The binder covers a mixed surface on a bacterial thioesterase domain-containing protein: an exposed strand edge, a hydrophobic patch formed largely by a neighboring helix, and flanking loops that carry arginine and lysine.

Target sequence: MNRHPVRICAPAIRQKPPFRIVGDLSRFPCEDHVEMHLSEDWCSAEIVGDLFPNILLLEAFAQAAATLSALRCDGGIGYVTRIADCAFLARRYSAAAVVVCARLLRQTGRSSSYDCHARQAGQVIAVARLETIRAES

Starting minibinder, 85 residues: MSIKHEQRFNIEKEELEKELKIVFKVVNEAIEEADDPELYPKPKDPKEALAYLGIGLGYRIKDVEVEIVENDDGTATVTVTIEIE

The binder's first strand pairs with target T81 and I83, while its first helix lies across target P53, I55, L56 and F19. All structures and outcomes here are computed predictions, and nothing has been measured. Each variant is compared with the parent, the best design so far. Mutations are always in the binder, and target residues are labeled as such.

## Variant 1: F9→H + E15→R + E19→I

F9 sits among target I55, L58, C86 and F88, E15 pairs with target R92, and E19 hydrogen-bonds to the backbone of target N54 and I55. Predicted affinity is much lower, and no reliable pose emerges. Burying a polar ring, reversing a charge and removing hydrogen bonds could each contribute.

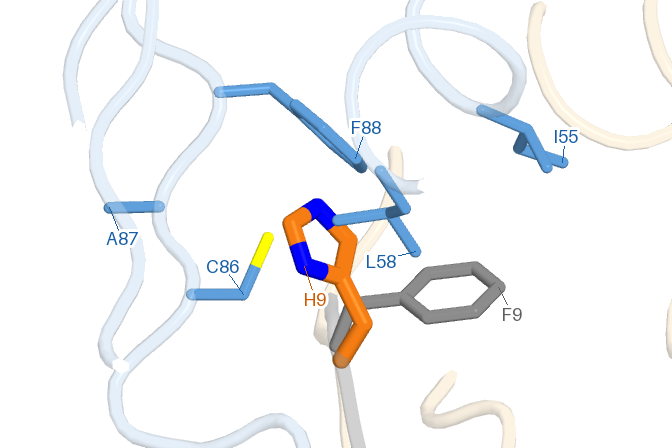
F9→H, laid onto the parent's pose near target I55, L58, C86 and F88, with the old side chain gray, the new one orange and the target blue. Dashes in these pictures mark polar contacts in a single prediction; the text follows the consensus of the predictions, so the two can differ.

## Variant 2: I22→K + E33→N

I22 rests against target V48 and P53, while E33 grazes target P17 and P18. The pair is expected to reduce affinity sharply. The binder shifts, and K22 keeps target P53 but loses V48. Lysine's charge probably suits this nonpolar spot poorly.

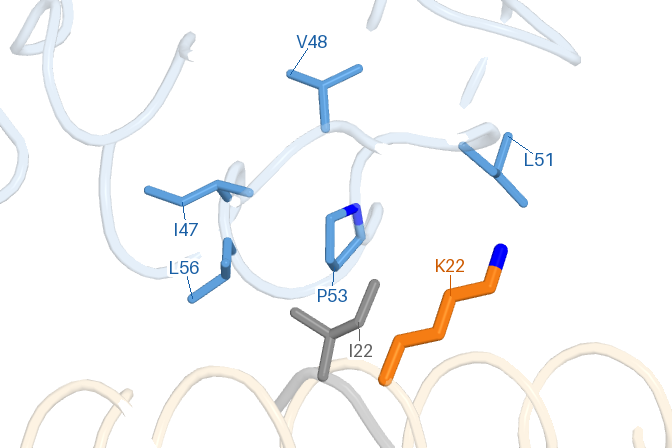
I22→K beside target V48, P53 and L56.

## Variant 3: N10→E + L20→F

N10 lightly touches target C86 and F88, and L20 has no stable contact. Predicted affinity is lower. F20 reaches target I55 and E10 only brushes target F88, so an added hydrophobic contact does not guarantee a gain.

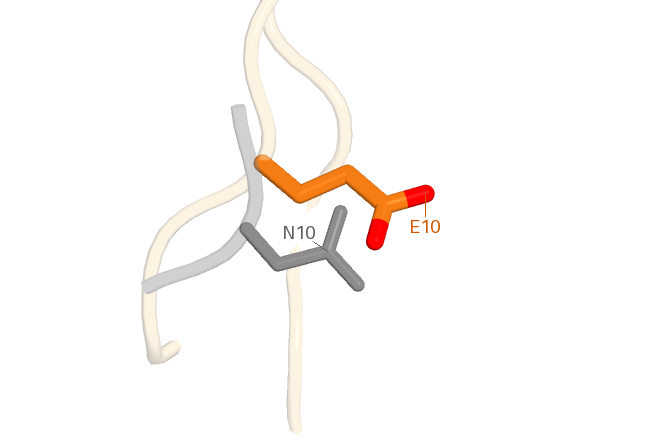
N10→E, with no target residue near enough to draw.

## Variant 4: L57→I + G58→V + Y59→F

L57 lies against target F19, G58 skims target R14, and Y59 hydrogen-bonds to the backbone of target G78 while leaning on target Y79. These mutations are expected to reduce affinity. I57 loses its contact, and F59 stays on target Y79 without the hydrogen bond. Either loss may matter.

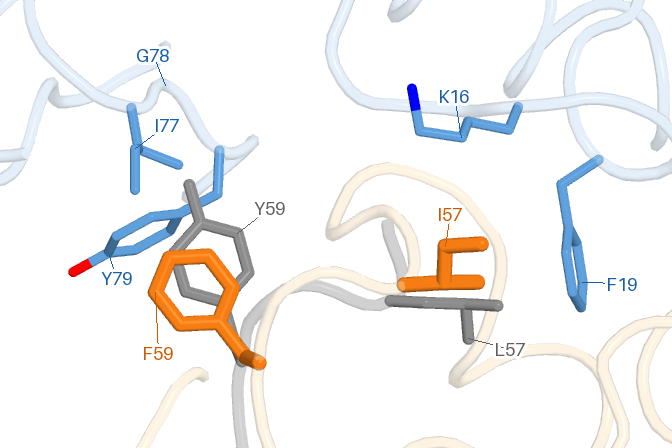
Y59→F and L57→I near target F19, G78 and Y79.

## Variant 5: E19→A + N28→Q + P41→E

Of these residues, only E19 engages the target, at P53, N54 and I55. Predicted affinity is far lower, and the binder cannot be placed with confidence. E19 is the likeliest cause: a carboxylate suits the free backbone NH groups at the start of a helix, and alanine offers no substitute.

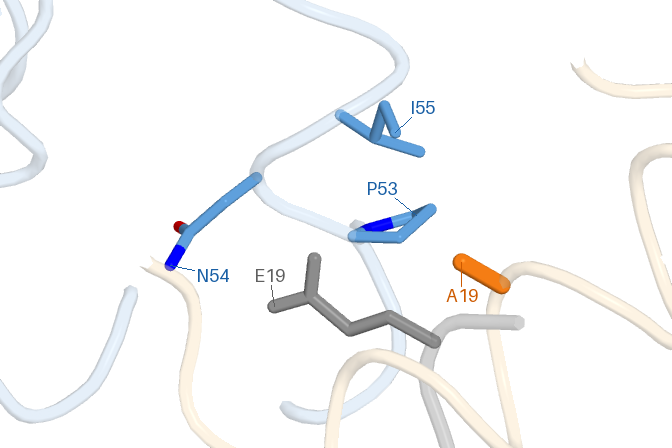
E19→A beside target P53, N54 and I55.

## Variant 6: E6→Q + E33→D

E6 makes backbone hydrogen bonds with target T81 and I83 and a salt bridge with target R82, while E33 skirts target P17 and P18. Predicted affinity is about the same, and the parent stays. Q6 retains only light contact, suggesting that the salt bridge is dispensable.

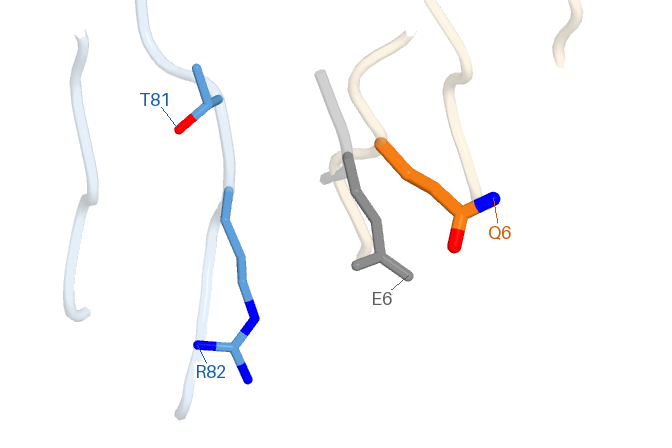
E6→Q next to target T81 and R82.

## Variant 7: D45→E + I55→T

D45 makes no lasting contact, and the binder's I55 grazes target E59 and V80. Predicted affinity is higher, and this variant becomes the parent. E45 remains off the interface, and T55 only brushes target E59. The contacts do not explain the gain.

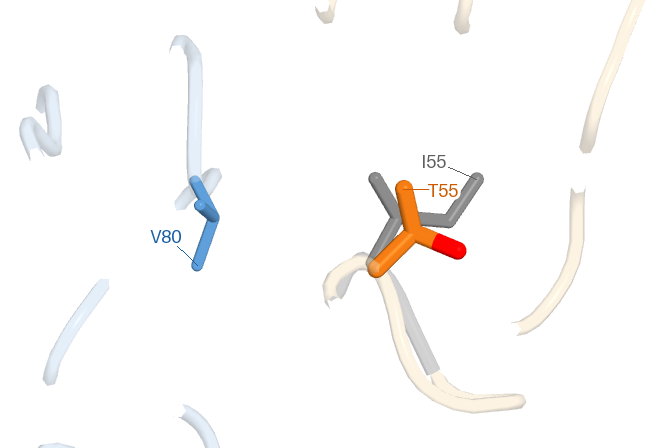
Binder I55→T near target V80.

## Variant 8: E12→D + G58→N + Y59→F

E12 lies along target R91, G58 is near target R14, and Y59 bonds to the backbone of target G78. The combination is expected to reduce affinity. The shorter D12 loses target R91, while F59 packs against target G78, Y79 and A135 without a hydrogen bond. As in variant 4, the missing hydroxyl is a suspect, although neither variant isolates it.

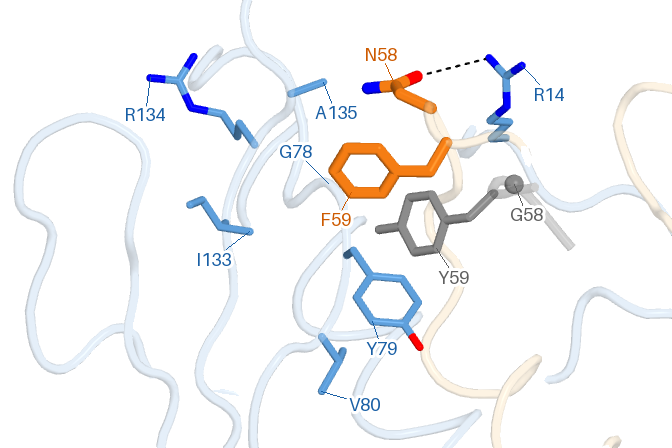
Y59→F and G58→N among target R14, G78, Y79 and A135.

## Variant 9: H5→R + Q7→I + E12→L

H5 hydrogen-bonds to the backbone of target V80, H5 and Q7 both contact target I83, and E12 meets target R91. Together the mutations are expected to enhance affinity, and all are carried forward. R5 keeps the hydrogen bond and lies against target T81, I7 stays on target I83, and L12 stays on target R91. Isoleucine favors strands and matches a nonpolar neighbor, which may help, but the credit cannot be assigned to one mutation.

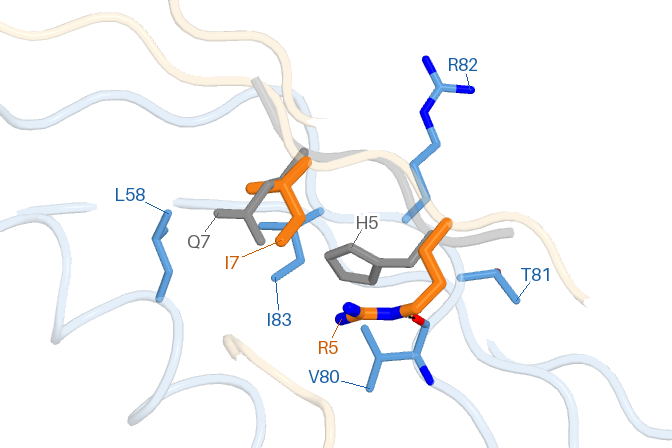
H5→R and Q7→I along target V80, T81 and I83.

## Variant 10: D35→E + G58→D

D35 forms a salt bridge with target K16, and G58 just reaches target R14. Predicted affinity is essentially unchanged, so neither mutation is kept. E35 loses its bridge while D58 gains one with target R14, possibly an even trade.

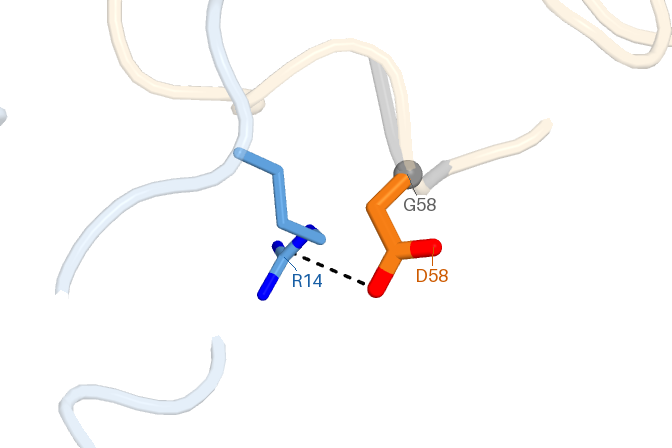
G58→D beside target R14.

## Variant 11: E19→Q + L20→D + L53→N

E19 bonds to the backbone of target N54 and I55, and both leucines lightly touch target I55. Here predicted affinity is much lower. The binder adopts a different pose, with Q19 and D20 near target V80. Neutralizing E19 and making its surroundings more polar may both undermine the original fit.

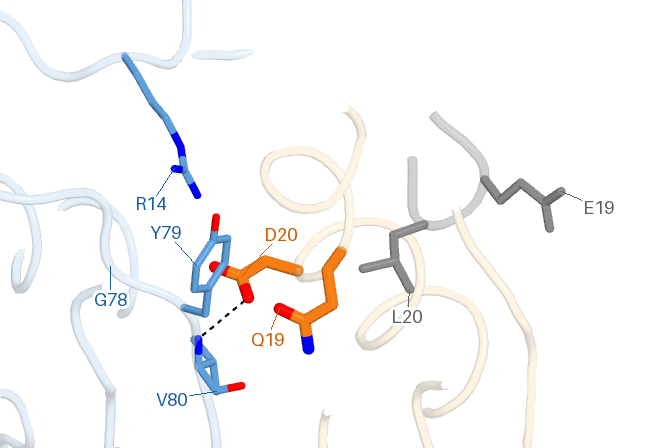
E19→Q and L20→D near target Y79 and V80, with the parent laid onto the new pose.

## Variant 12: E33→N + G58→D

E33 and G58 make glancing contact with target P17 and R14, respectively. No appreciable change in affinity is predicted, and the parent stands. D58 again forms a salt bridge with target R14, which suggests that this pairing adds little. The tolerance of N33 also points toward K22 as the problem in variant 2.

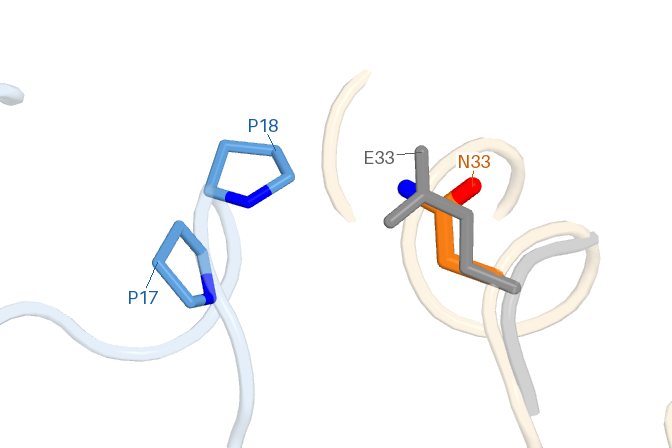
E33→N near target P17 and P18.

## Variant 13: E19→V + L53→V

E19 holds the start of the target helix, and L53 skims target I55 and E59. The valines are expected to reduce affinity greatly. In the resulting, different pose, V19 has no stable contact and V53 meets target R91 and R92. Valine's side chain cannot hydrogen-bond, consistent with E19 acting as an anchor.

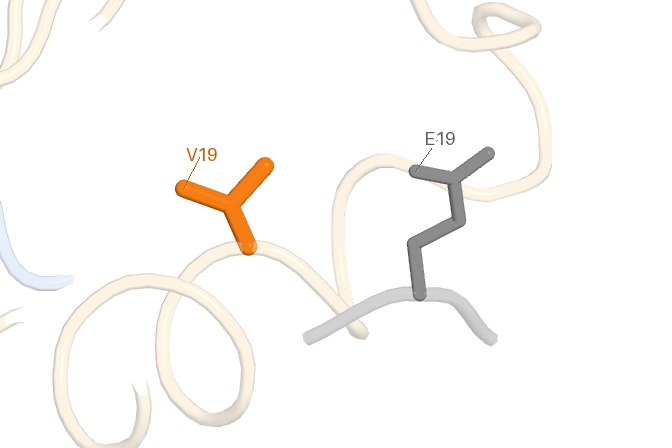
E19→V, with the parent laid onto the new pose and no target residue near enough to draw.

## Variant 14: R5→Q + K18→N

R5 bonds to the backbone of target V80, and K18 sits near the similarly charged target R92. Predicted affinity holds level, and the parent is retained. Q5 preserves the hydrogen bond, so arginine seems unnecessary. N18 removes the like-charge pairing, but binder E15 loses its bridge to target R92, perhaps cancelling any benefit.

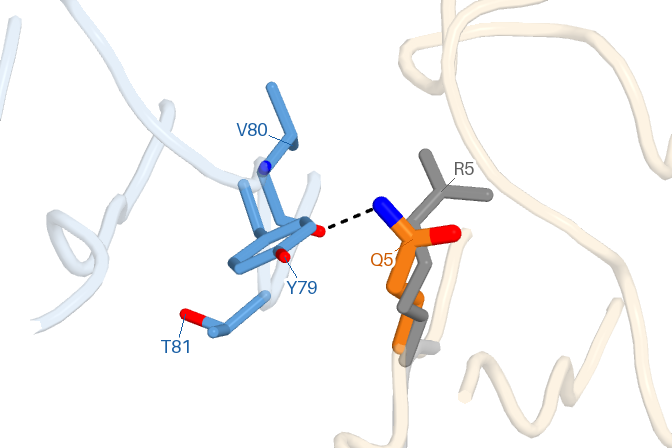
R5→Q beside target Y79, V80 and T81.

## Variant 15: K4→E + E6→D + E29→K

K4 grazes target T81, E6 pairs with the target strand, and E29 brushes target P18. Predicted affinity is far lower. The pose shifts, none of the new residues holds a contact, and binder I3 and R5 lose their partners too. Aspartate's poor strand propensity may disturb the pairing, though the charge reversals could also contribute.

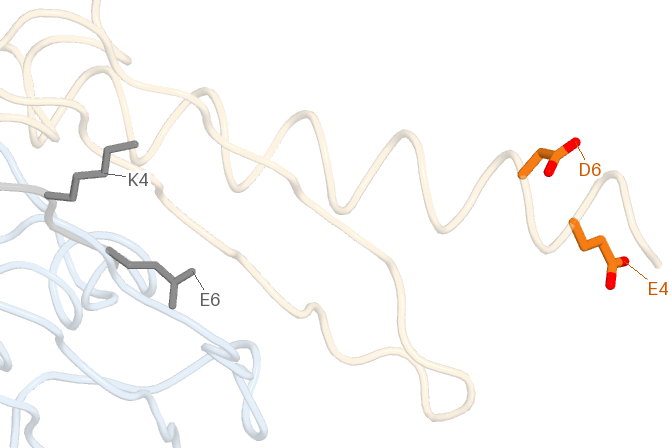
E6→D and K4→E, with the parent laid onto the new pose and no target residue within drawing range.

## Variant 16: R5→Y + I11→T

R5 engages target V80 and T81, and I11 nestles against target I55 and F88. This pair is expected to reduce affinity substantially. Y5 contacts target I83 but lacks the hydrogen bond to target V80, T11 leaves the hydrophobic patch, and binder E6 loses its backbone bond to target T81. Frayed strand pairing and lost nonpolar packing are both plausible causes.

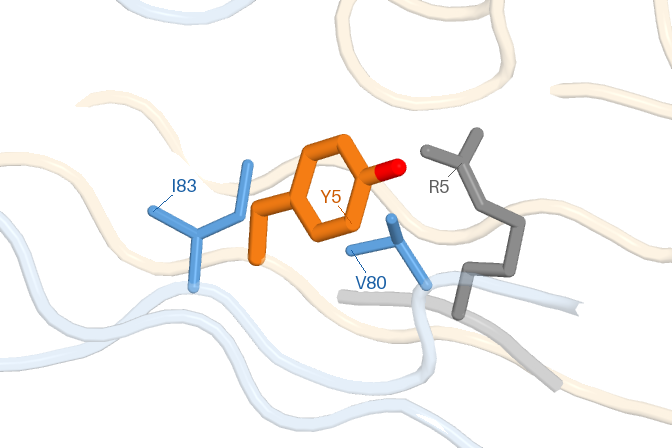
R5→Y near target V80 and I83, with the parent laid onto the new pose.

## Variant 17: I22→L + V23→I

I22 touches target P53, and V23 contacts target I55 and L56. Predicted affinity is about equal to that of the parent, which remains in place. Both new side chains keep the same partners, suggesting that this patch accepts modest changes in aliphatic shape.

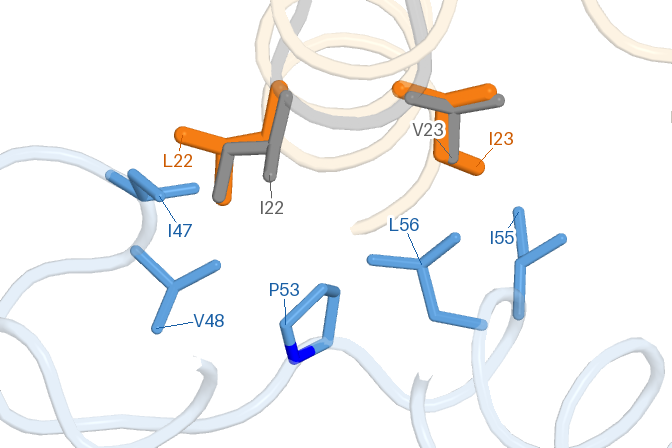
I22→L and V23→I against target P53, I55 and L56.

## What the predictions favor

The best design is variant 9, carrying H5→R + Q7→I + E12→L + D45→E + I55→T. Its predicted affinity is much higher than the starting design's, and its interface is modelled with confidence.

Final sequence: MSIKREIRFNILKEELEKELKIVFKVVNEAIEEADDPELYPKPKEPKEALAYLGTGLGYRIKDVEVEIVENDDGTATVTVTIEIE

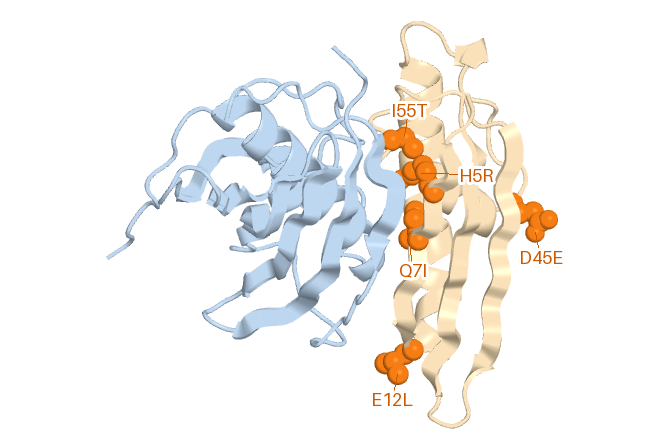
The final complex, with the target pale blue, the binder pale orange and side chains that differ from the start as orange spheres.

The predictions favor a binder strand that pairs with target T81 and I83 through the backbone of positions 6 and 8. Glutamate or glutamine fits at 6, and arginine or glutamine at 5 maintains the bond to target V80. They also favor glutamate at 19, against the backbone of target N54 and I55. Every variant replacing it has much lower predicted affinity, although each carries other mutations.

Around these anchors, the preferred side chains are nonpolar: I7 on target I83, F9 and I11 on target I55 and F88, and aliphatic residues at 22 and 23 over target P53, I55 and L56. Tyrosine appears preferable at 59, while an extra salt bridge to target R14 brings no evident gain. The predictions argue against polar or charged substitutions at 9, 11 and 22, against replacing E19, and against combinations that loosen the strand pairing, such as those containing Y5 or D6.